# Side-chain swaps in a nanobody against a bacterial toxin

The target is a bacterial toxin: MQTSPAIPRREDNPCPSPIAAWQQLMTYLLEKHYGLMLNDTPFCEENVIQEHIDAGITLVNAVNFLVEKYELVRIDRDGFNWQEQSPFLTAVDVLRARRATGLLKA

The starting nanobody, numbered sequentially rather than by an antibody scheme: EVQLVESGGRLVRTGGSLRLSCAASGSTDKPSWAGWFRQAPGKEREVVALIFIRLDVPWHADFVKGRFTISRDNAKNTVYLQMNSLKPEDTAVYYCAADLKGEPRDYWGQGTQVTVSS

Co-folded model of the target and the binder:
């Protein structure tokens, strides 16, 4: 029986590259809130992500471009009847995503 | 061919107001979003305000919130940026952009110069 101690941890948290952070967060947010994979969107291409970053477009707005263009609906609002409000991603959604993916740093 | 044409940029004094207009020509489709970006000399182009057309939801960057307002004409195909309480830091070329439904990519205007003097 091989006991393997934990491999050396790669601690490049808290500051991943902006593209890597967008990839991790968008993957989480699209799956959780809209049932989409990153590969279902143009953001699977790193150059598309970079173009949005260079233009100063926030991650929230980048996802909301998709929500508006493809008329996406939220899939995670069962239980409290909030589903008829905005279909848009919010800053609170992104904060929660940063916590869940480990990208949150104060 | 679809073209976006900005107008309304000029010299104004600090504290003044200005309204920019962006008209689409050659377009038959409604955009999914439209917006205003700006670029000051030696700086990166940055987003100022957006409007998501289907849901009619505006968004404004924090550095202009309370001072600038994006809106649309009821006649459609024209987007405005009302700029109040202008500061010298607002001096830039202002571009409009839109994602026209049915088109493969975003369209950009050629820009209109806004200059705010002391």
């Amino acid at each position: 029986m091989q006991t393997s101690p934990a491999i050396p941890r790669r601690e490049d948290n808290p500051c991943p590259s902006p593209i890597a952070a967008w990839q991790q967060l968008m993957t989480y947010l699209l799956e959780k809130h809209y049932g989409l994979m990153l590969n279902d969107t143009p953001f699977c291409e790193e150059n598309v992500i970079q173009e949005h970053i260079d233009a100063g477009i926030t991650l929230v707005n980048a996802v909301n471009f998709l929500v508006e263009k493809y008329e996406l609906v939220r899939i995670d609002r069962d239980g409290f009847n909030w589903q008829e409000q905005s279909p848009f991603l919010t800053a609170v959604d992104v904060l929660r995503a940063r916590r869940a993916t480990g990208l949150l740093k104060a | 061919e679809v073209q976006l044409v900005e107008s309304g940029g000029r010299l104004v004094r600090t504290g003044g107001s200005l309204r920019l207009s962006c008209a689409a020509s050659g377009s038959t489709d409604k955009p999914s979003w439209a917006g205003w970006f700006r670029q000051a000399p030696g700086k990166e182009r940055e987003v100022v305000a957006l409007i998501f057309i289907r849901l009619d939801v505006p968004w404004h960057a924090d550095f202009v919130k309370g001072r600038f307002t994006i809106s649309r004409d009821n006649a459609k195909n024209t987007v405005y940026l009302q700029m109040n309480s202008l500061k010298p830091e607002d001096t830039a070329v202002y571009y409009c952009a839109a994602d026209l439904k049915g088109e493969p990519r975003d369209y950009w205007g050629q820009g209109t110069q806004v200059t705010v003097s002391s």

All structures and binding changes here come from a computer model's assessment of predicted interfaces, and none is measured.

1. What does Arg54Gln do in the nanobody's CDR2 loop? Predicted binding is weaker than for the starting design, which remains the template. The swap trades a long, positively charged side chain for a shorter, neutral amide. Neither version settles into a reliable position on the toxin, so no particular contact explains the drop.

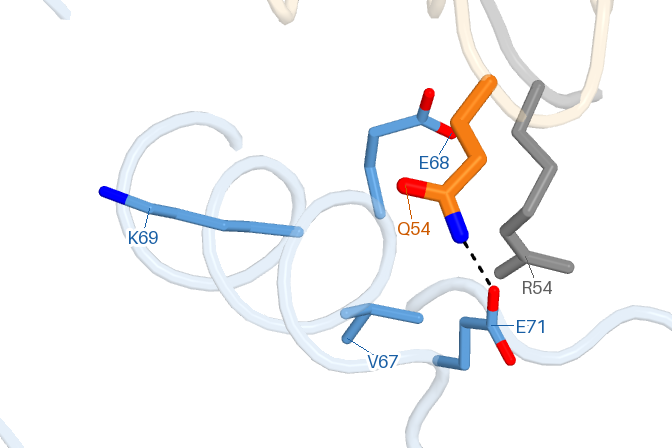
Arg54Gln, with the old side chain in gray, the new one in orange, and target residues Val67, Glu68, Lys69 and Glu71 in blue. These views use one predicted model apiece and draw its polar contacts as dashes; a bond that most other predictions lack is treated as absent in the text.

2. How does an aromatic ring fare at the same position, with Arg54Tyr? This variant comes out behind in the prediction, and the template stays. Its placement is again uncertain. Glutamine and tyrosine both remove a positive charge, which may matter, but there is no dependable interface to check that idea against.

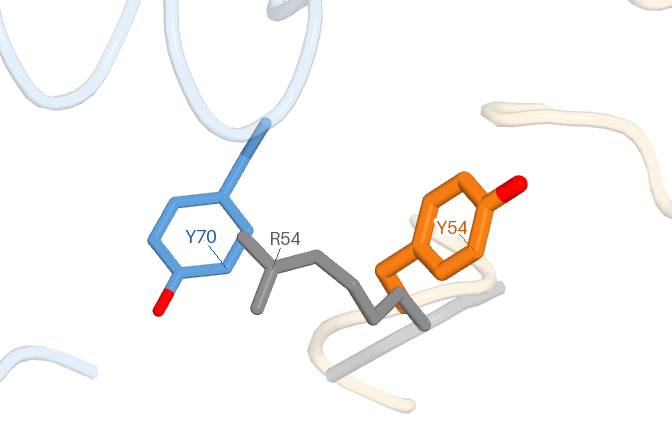
Arg54Tyr near target Tyr70, with the old binder laid onto the new pose.

3. What about Leu55Pro, one step along CDR2? The swap is predicted to weaken binding and is set aside. Proline restricts the backbone and removes its amide hydrogen, either of which could disturb a loop. With neither version convincingly docked, that remains a guess.

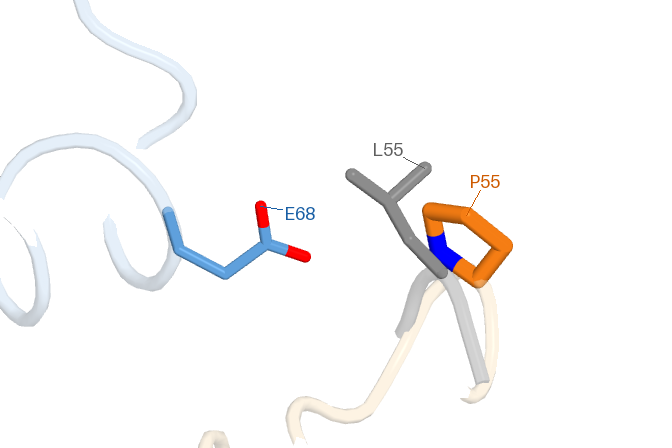
Leu55Pro near target Glu68, with the old binder overlaid on the new pose.

4. Does adding a hydroxyl in CDR2, with Phe52Tyr, make a difference? Predicted binding is about the same, so the template keeps phenylalanine. While the template has no clear placement, the variant's Tyr52 hydrogen-bonds to the backbone of target Tyr34 and Val73 and rests against Leu36, Leu72 and Val73. A plausible set of contacts does not by itself put a design ahead.

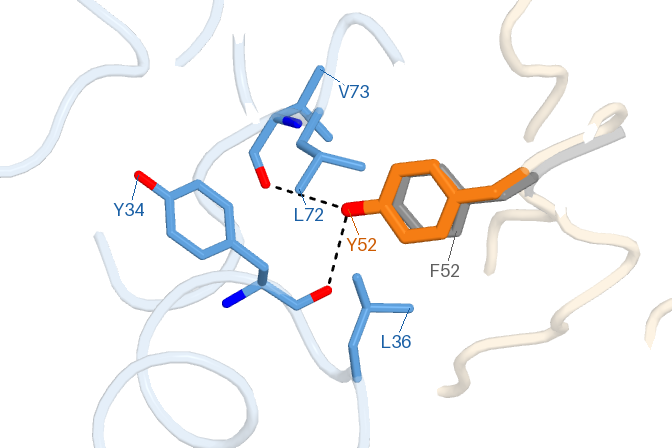
Phe52Tyr with target Tyr34, Leu36, Leu72 and Val73, the old binder laid onto the new pose.

5. What happens when Ser32Glu puts an acid in CDR1? Predicted binding is weaker, and serine stays. A small, neutral side chain becomes a longer, charged one that is costly to shield from water. The model cannot place either version with confidence, which leaves the cause open.

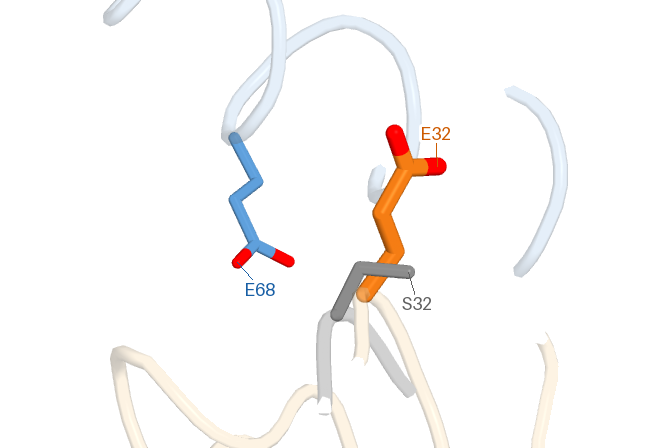
Ser32Glu near target Glu68, with the old binder superimposed on the new pose.

6. How does Phe52Arg in CDR2 compare with the template? It comes out behind in the prediction and is dropped. There are no trustworthy contacts to compare. Since tyrosine makes little difference here and arginine does worse, the position may prefer an aromatic ring to a flexible, charged chain.

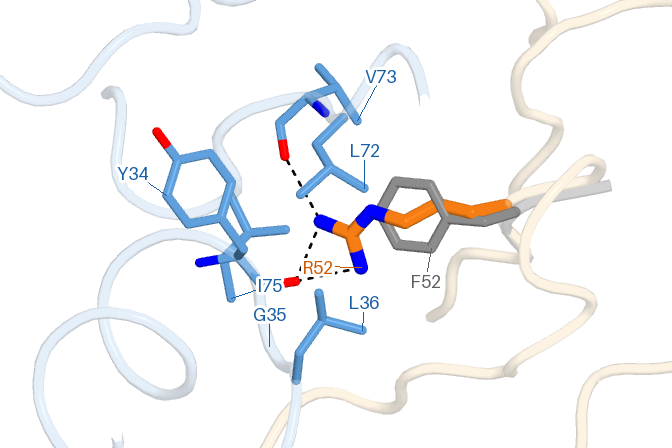
Phe52Arg with target Tyr34, Gly35, Leu36, Leu72, Val73 and Ile75, the old binder laid onto the new pose.

7. And Trp33Arg, in CDR1? This swap is predicted to weaken binding, leaving the starting design as the template. It gives up a broad, mostly nonpolar ring system for a positive charge. Neither version finds a well-defined seat on the toxin, so contacts cannot account for the result.

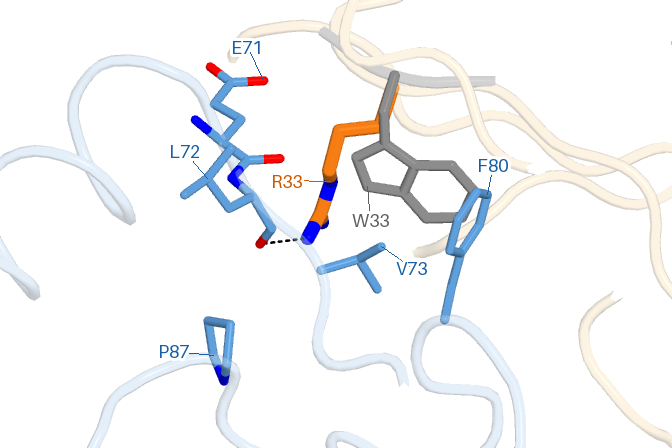
Trp33Arg with target Glu71, Leu72, Val73, Phe80 and Pro87, the old binder overlaid on the new pose.

8. What does Glu103Trp do in CDR3? Predicted binding is far stronger, and this variant becomes the template. With glutamate the nanobody has no settled position. With tryptophan it docks, and the new ring lies against target Pro42, Phe43, His52, Phe65, Leu66 and Lys69. These helical residues offer mostly rings and hydrocarbon, including the stem of the lysine. The likely explanation is that a large indole can bury this surface, whereas a carboxylate would have to shed water for little return.

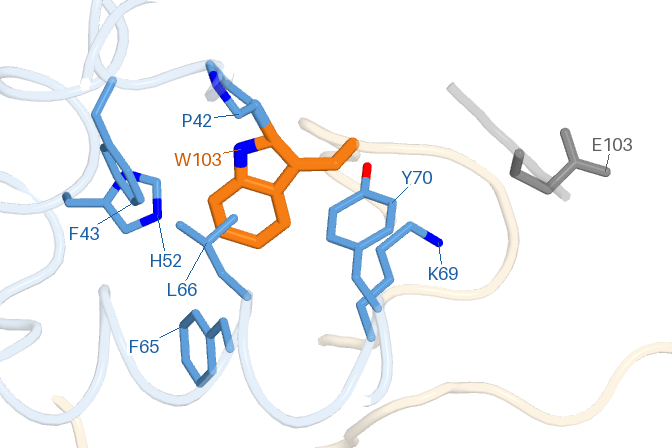
Glu103Trp among target Pro42, Phe43, His52, Phe65, Leu66, Lys69 and Tyr70, with the old binder laid onto the new pose.

9. With Trp103 in place, what comes of Trp33Tyr in CDR1? The variant falls far behind in the prediction, so tryptophan stays. In the template, Trp33 leans on target Phe65, while with tyrosine the whole nanobody loses its reliable placement. Arginine also did worse here in the starting design, which suggests that the size and shape of the indole matter, beyond simply being aromatic.

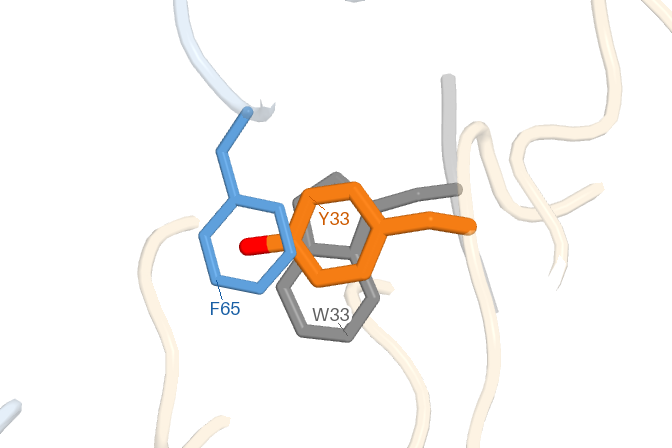
Trp33Tyr beside target Phe65.

10. Next door in CDR1, how does Ser32Arg fare? Predicted binding is much weaker, and the template is unchanged. Ser32 sits against target Lys69, but the arginine variant cannot be docked with confidence. A bulky positive side chain beside a lysine could bring both crowding and repulsion. Given the earlier glutamate result, long, charged residues of either sign may suit this position poorly.

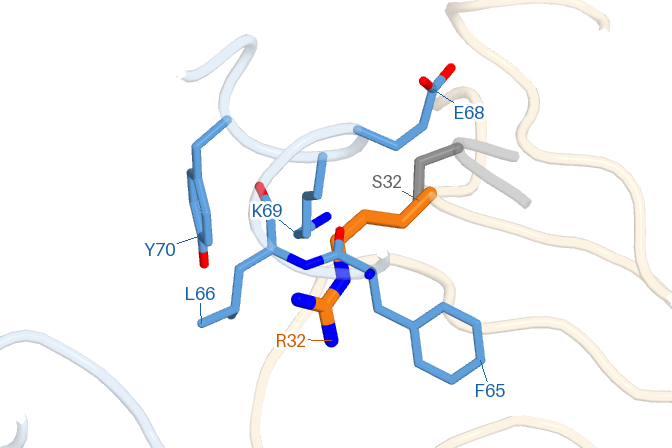
Ser32Arg with target Phe65, Leu66, Glu68, Lys69 and Tyr70, the variant laid onto the earlier design's pose.

11. What is the effect of Trp59Asn, at the far end of CDR2? It is predicted to weaken binding sharply and is not kept. Trp59 lies against target Asn61, and after the swap the nanobody's position becomes uncertain. A polar target residue does not necessarily call for a polar partner: the broad ring probably covers a stretch of helix that a short amide cannot reach.

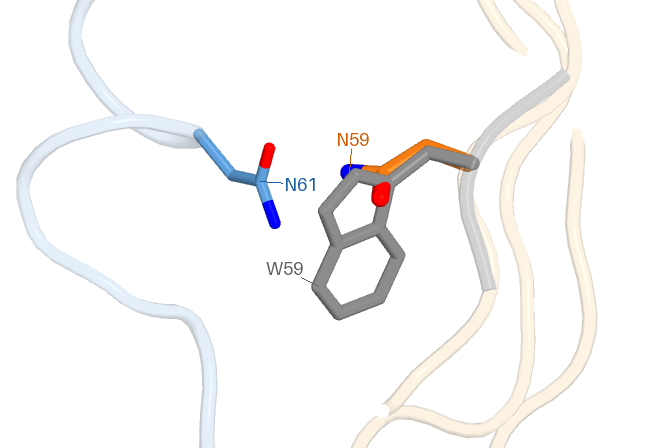
Trp59Asn near target Asn61, with the variant overlaid on the earlier design's pose.

12. What happens when Val57Ala shortens a CDR2 side chain? Predicted binding is stronger, and the new template carries Ala57 along with Trp103. Both valine and alanine touch Phe88 in a target loop, so the contacts do not explain the gain. Perhaps a lone methyl group fits beside that ring more comfortably than a branched side chain.

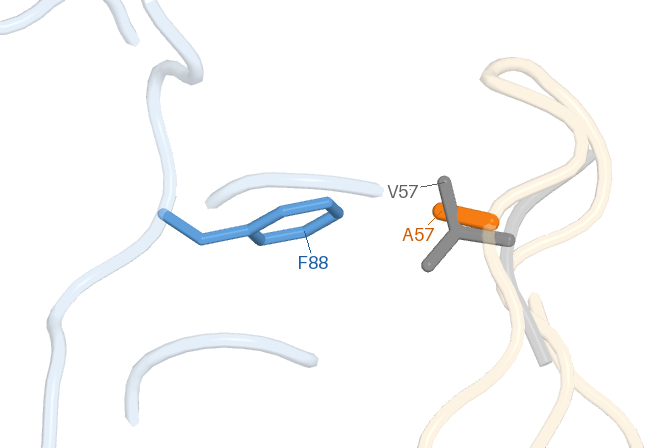
Val57Ala beside target Phe88.

13. Does moving a side-chain branch, with Leu50Ile in CDR2, change anything? The variant comes out about level in the prediction, and leucine stays. Leu50 meets target Asn61 and Phe65, whereas Ile50 keeps only Phe65. The nanobody's Trp103 also loses touch with Phe65. The interface seems able to absorb these shifts, perhaps because position 50 still supplies a similar amount of hydrocarbon.

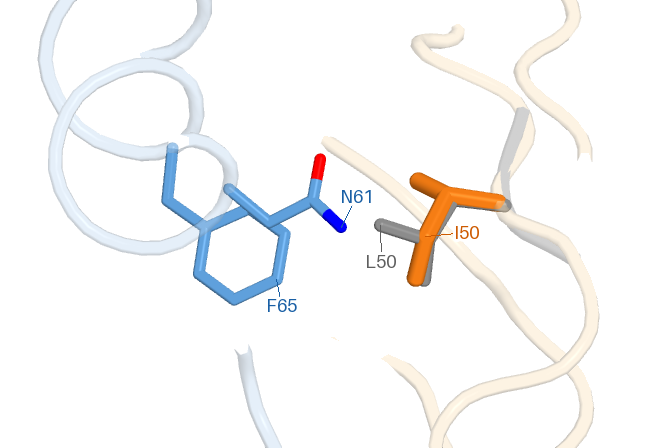
Leu50Ile with target Asn61 and Phe65.

14. How does Asp106Ile play out in CDR3? It is predicted to strengthen binding and joins Trp103 and Ala57 in the template. Asp106 has no consistent partner on the toxin. Ile106 rests against target His52, and the nanobody's Trp103 gains a hydrogen bond to that same histidine. The benefit plausibly comes from replacing an idle charge with nonpolar contact, and possibly from a better-seated tryptophan too.

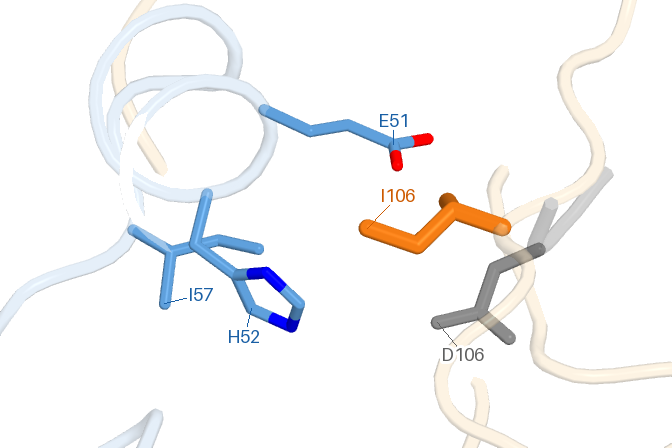
Asp106Ile with target Glu51, His52 and Ile57.

15. What does Phe52Arg do in the current template? Predicted binding is far weaker, and phenylalanine is retained. Phe52 nestles among target Asn64, Phe65, Glu68 and Phe88, while arginine keeps only Glu68 and Phe88. The losses spread along CDR2: Ile53 gives up its backbone hydrogen bond to target Glu68, Leu55 parts from target Pro87, and Ala57 from target Phe88. A new salt bridge between nanobody Arg54 and target Glu71 does not make up the difference. The ring appears to hold the surrounding loop in place against the toxin.

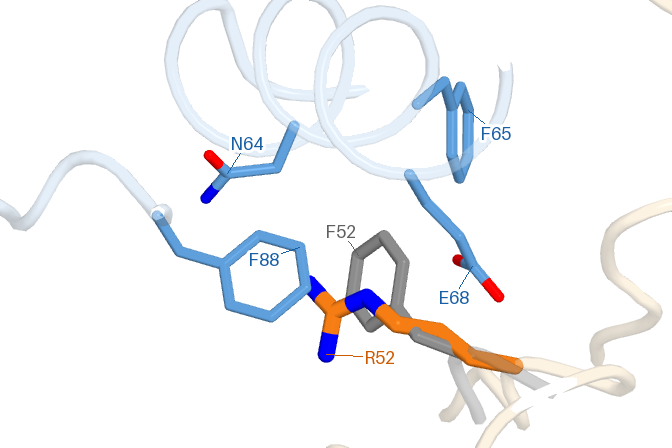
Phe52Arg among target Asn64, Phe65, Glu68 and Phe88.

16. What about a longer, more flexible residue in CDR3, with Pro104Met? Predicted binding is essentially unchanged, so proline stays. Pro104 touches target Pro42 and Val48, whereas methionine reaches Pro42, Phe43, Phe65, Leu66 and Lys69. Nanobody Ile106 also picks up target Glu51, through packing and a backbone hydrogen bond. In exchange, Trp103 loses its contact with target Phe43 and its hydrogen bond to His52, and framework Val47 loses its backbone pairing with target Gly56. Methionine seems to compete for surface that Trp103 already uses, with gains and losses roughly cancelling.

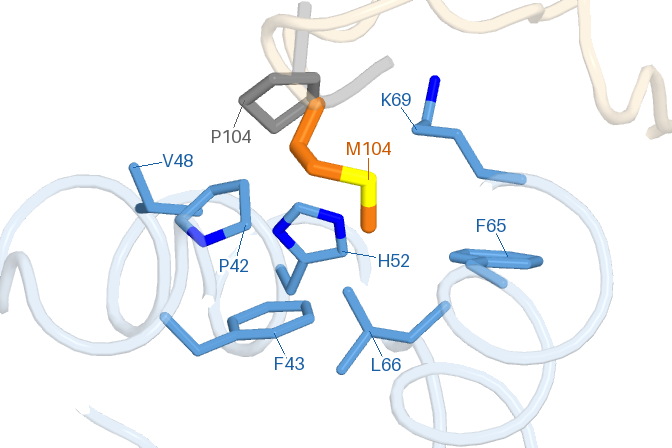
Pro104Met with target Pro42, Phe43, Val48, His52, Phe65, Leu66 and Lys69.

17. How does Ser32His fare in CDR1? It roughly ties with the template in the prediction and is not carried forward. Like serine, histidine lies against target Lys69. Meanwhile, the nanobody's Trp103 gains packing and a backbone hydrogen bond with Lys69 but loses contact with target Tyr70. Histidine is larger than serine and usually neutral, so the trouble with glutamate and arginine may lie more in charge or reach than in bulk alone.

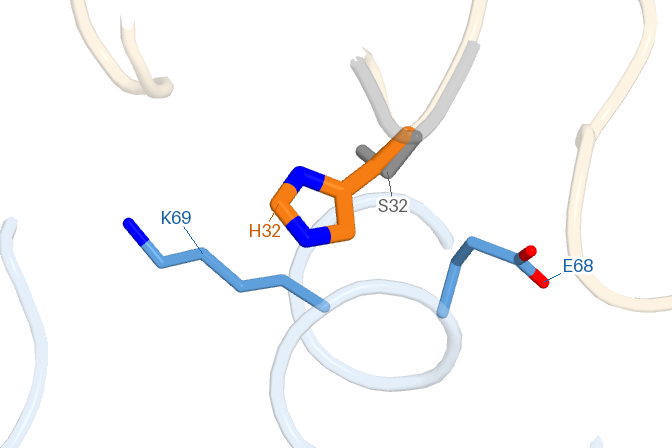
Ser32His beside target Glu68 and Lys69.

The best design of the series combines Val57Ala, Glu103Trp and Asp106Ile. Its predicted binding is far stronger than that of the starting nanobody, and its interface is modelled with confidence.

Its sequence is: EVQLVESGGRLVRTGGSLRLSCAASGSTDKPSWAGWFRQAPGKEREVVALIFIRLDAPWHADFVKGRFTISRDNAKNTVYLQMNSLKPEDTAVYYCAADLKGWPRIYWGQGTQVTVSS

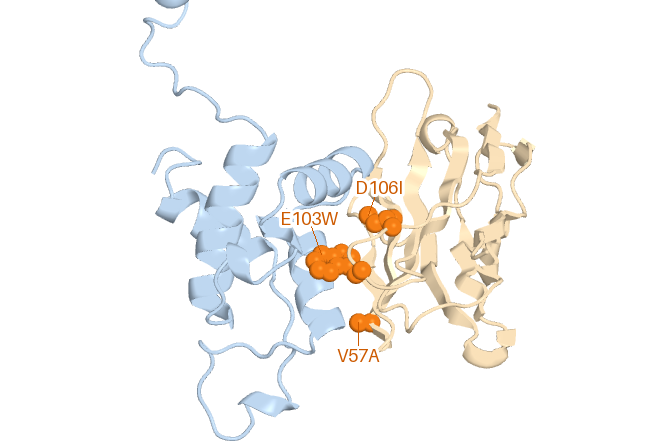
The whole final complex, with the target in pale blue, the binder in pale orange, and the side chains that differ from the start as orange spheres.

So what does this toxin want from a binder? Above all, the predictions favor a large aromatic side chain at nanobody position 103. In the final design, tryptophan there covers the helical patch of target Pro42, Phe43, His52, Phe65, Leu66 and Tyr70, and hydrogen-bonds to His52. Nearby, nonpolar isoleucine is preferred to aspartate at 106, while proline and methionine do about equally well at 104.

In CDR1 and CDR2, the predictions favor keeping the aromatic residues: Trp33 against target Phe65, Trp59 against target Asn61, and Phe52 between that same helix and target Phe88. Around them, they favor a small alanine at 57, and accept leucine or isoleucine at 50 and serine or histidine at 32. The backbone of nanobody residues 53 to 55 hydrogen-bonds to target Glu68, so that loop's shape is probably worth preserving. Framework residues Phe37, Arg45, Val47 and Trp108 meet the target's Ala55 to Ile57 stretch, although no variant tests them.

The predictions disfavor arginine at 33 or 52, smaller replacements for the tryptophans at 33 and 59, long charged side chains at 32, and acids at 103 or 106. Replacing Arg54 or putting proline at 55 also looks unhelpful, though that evidence comes only from designs with uncertain placement.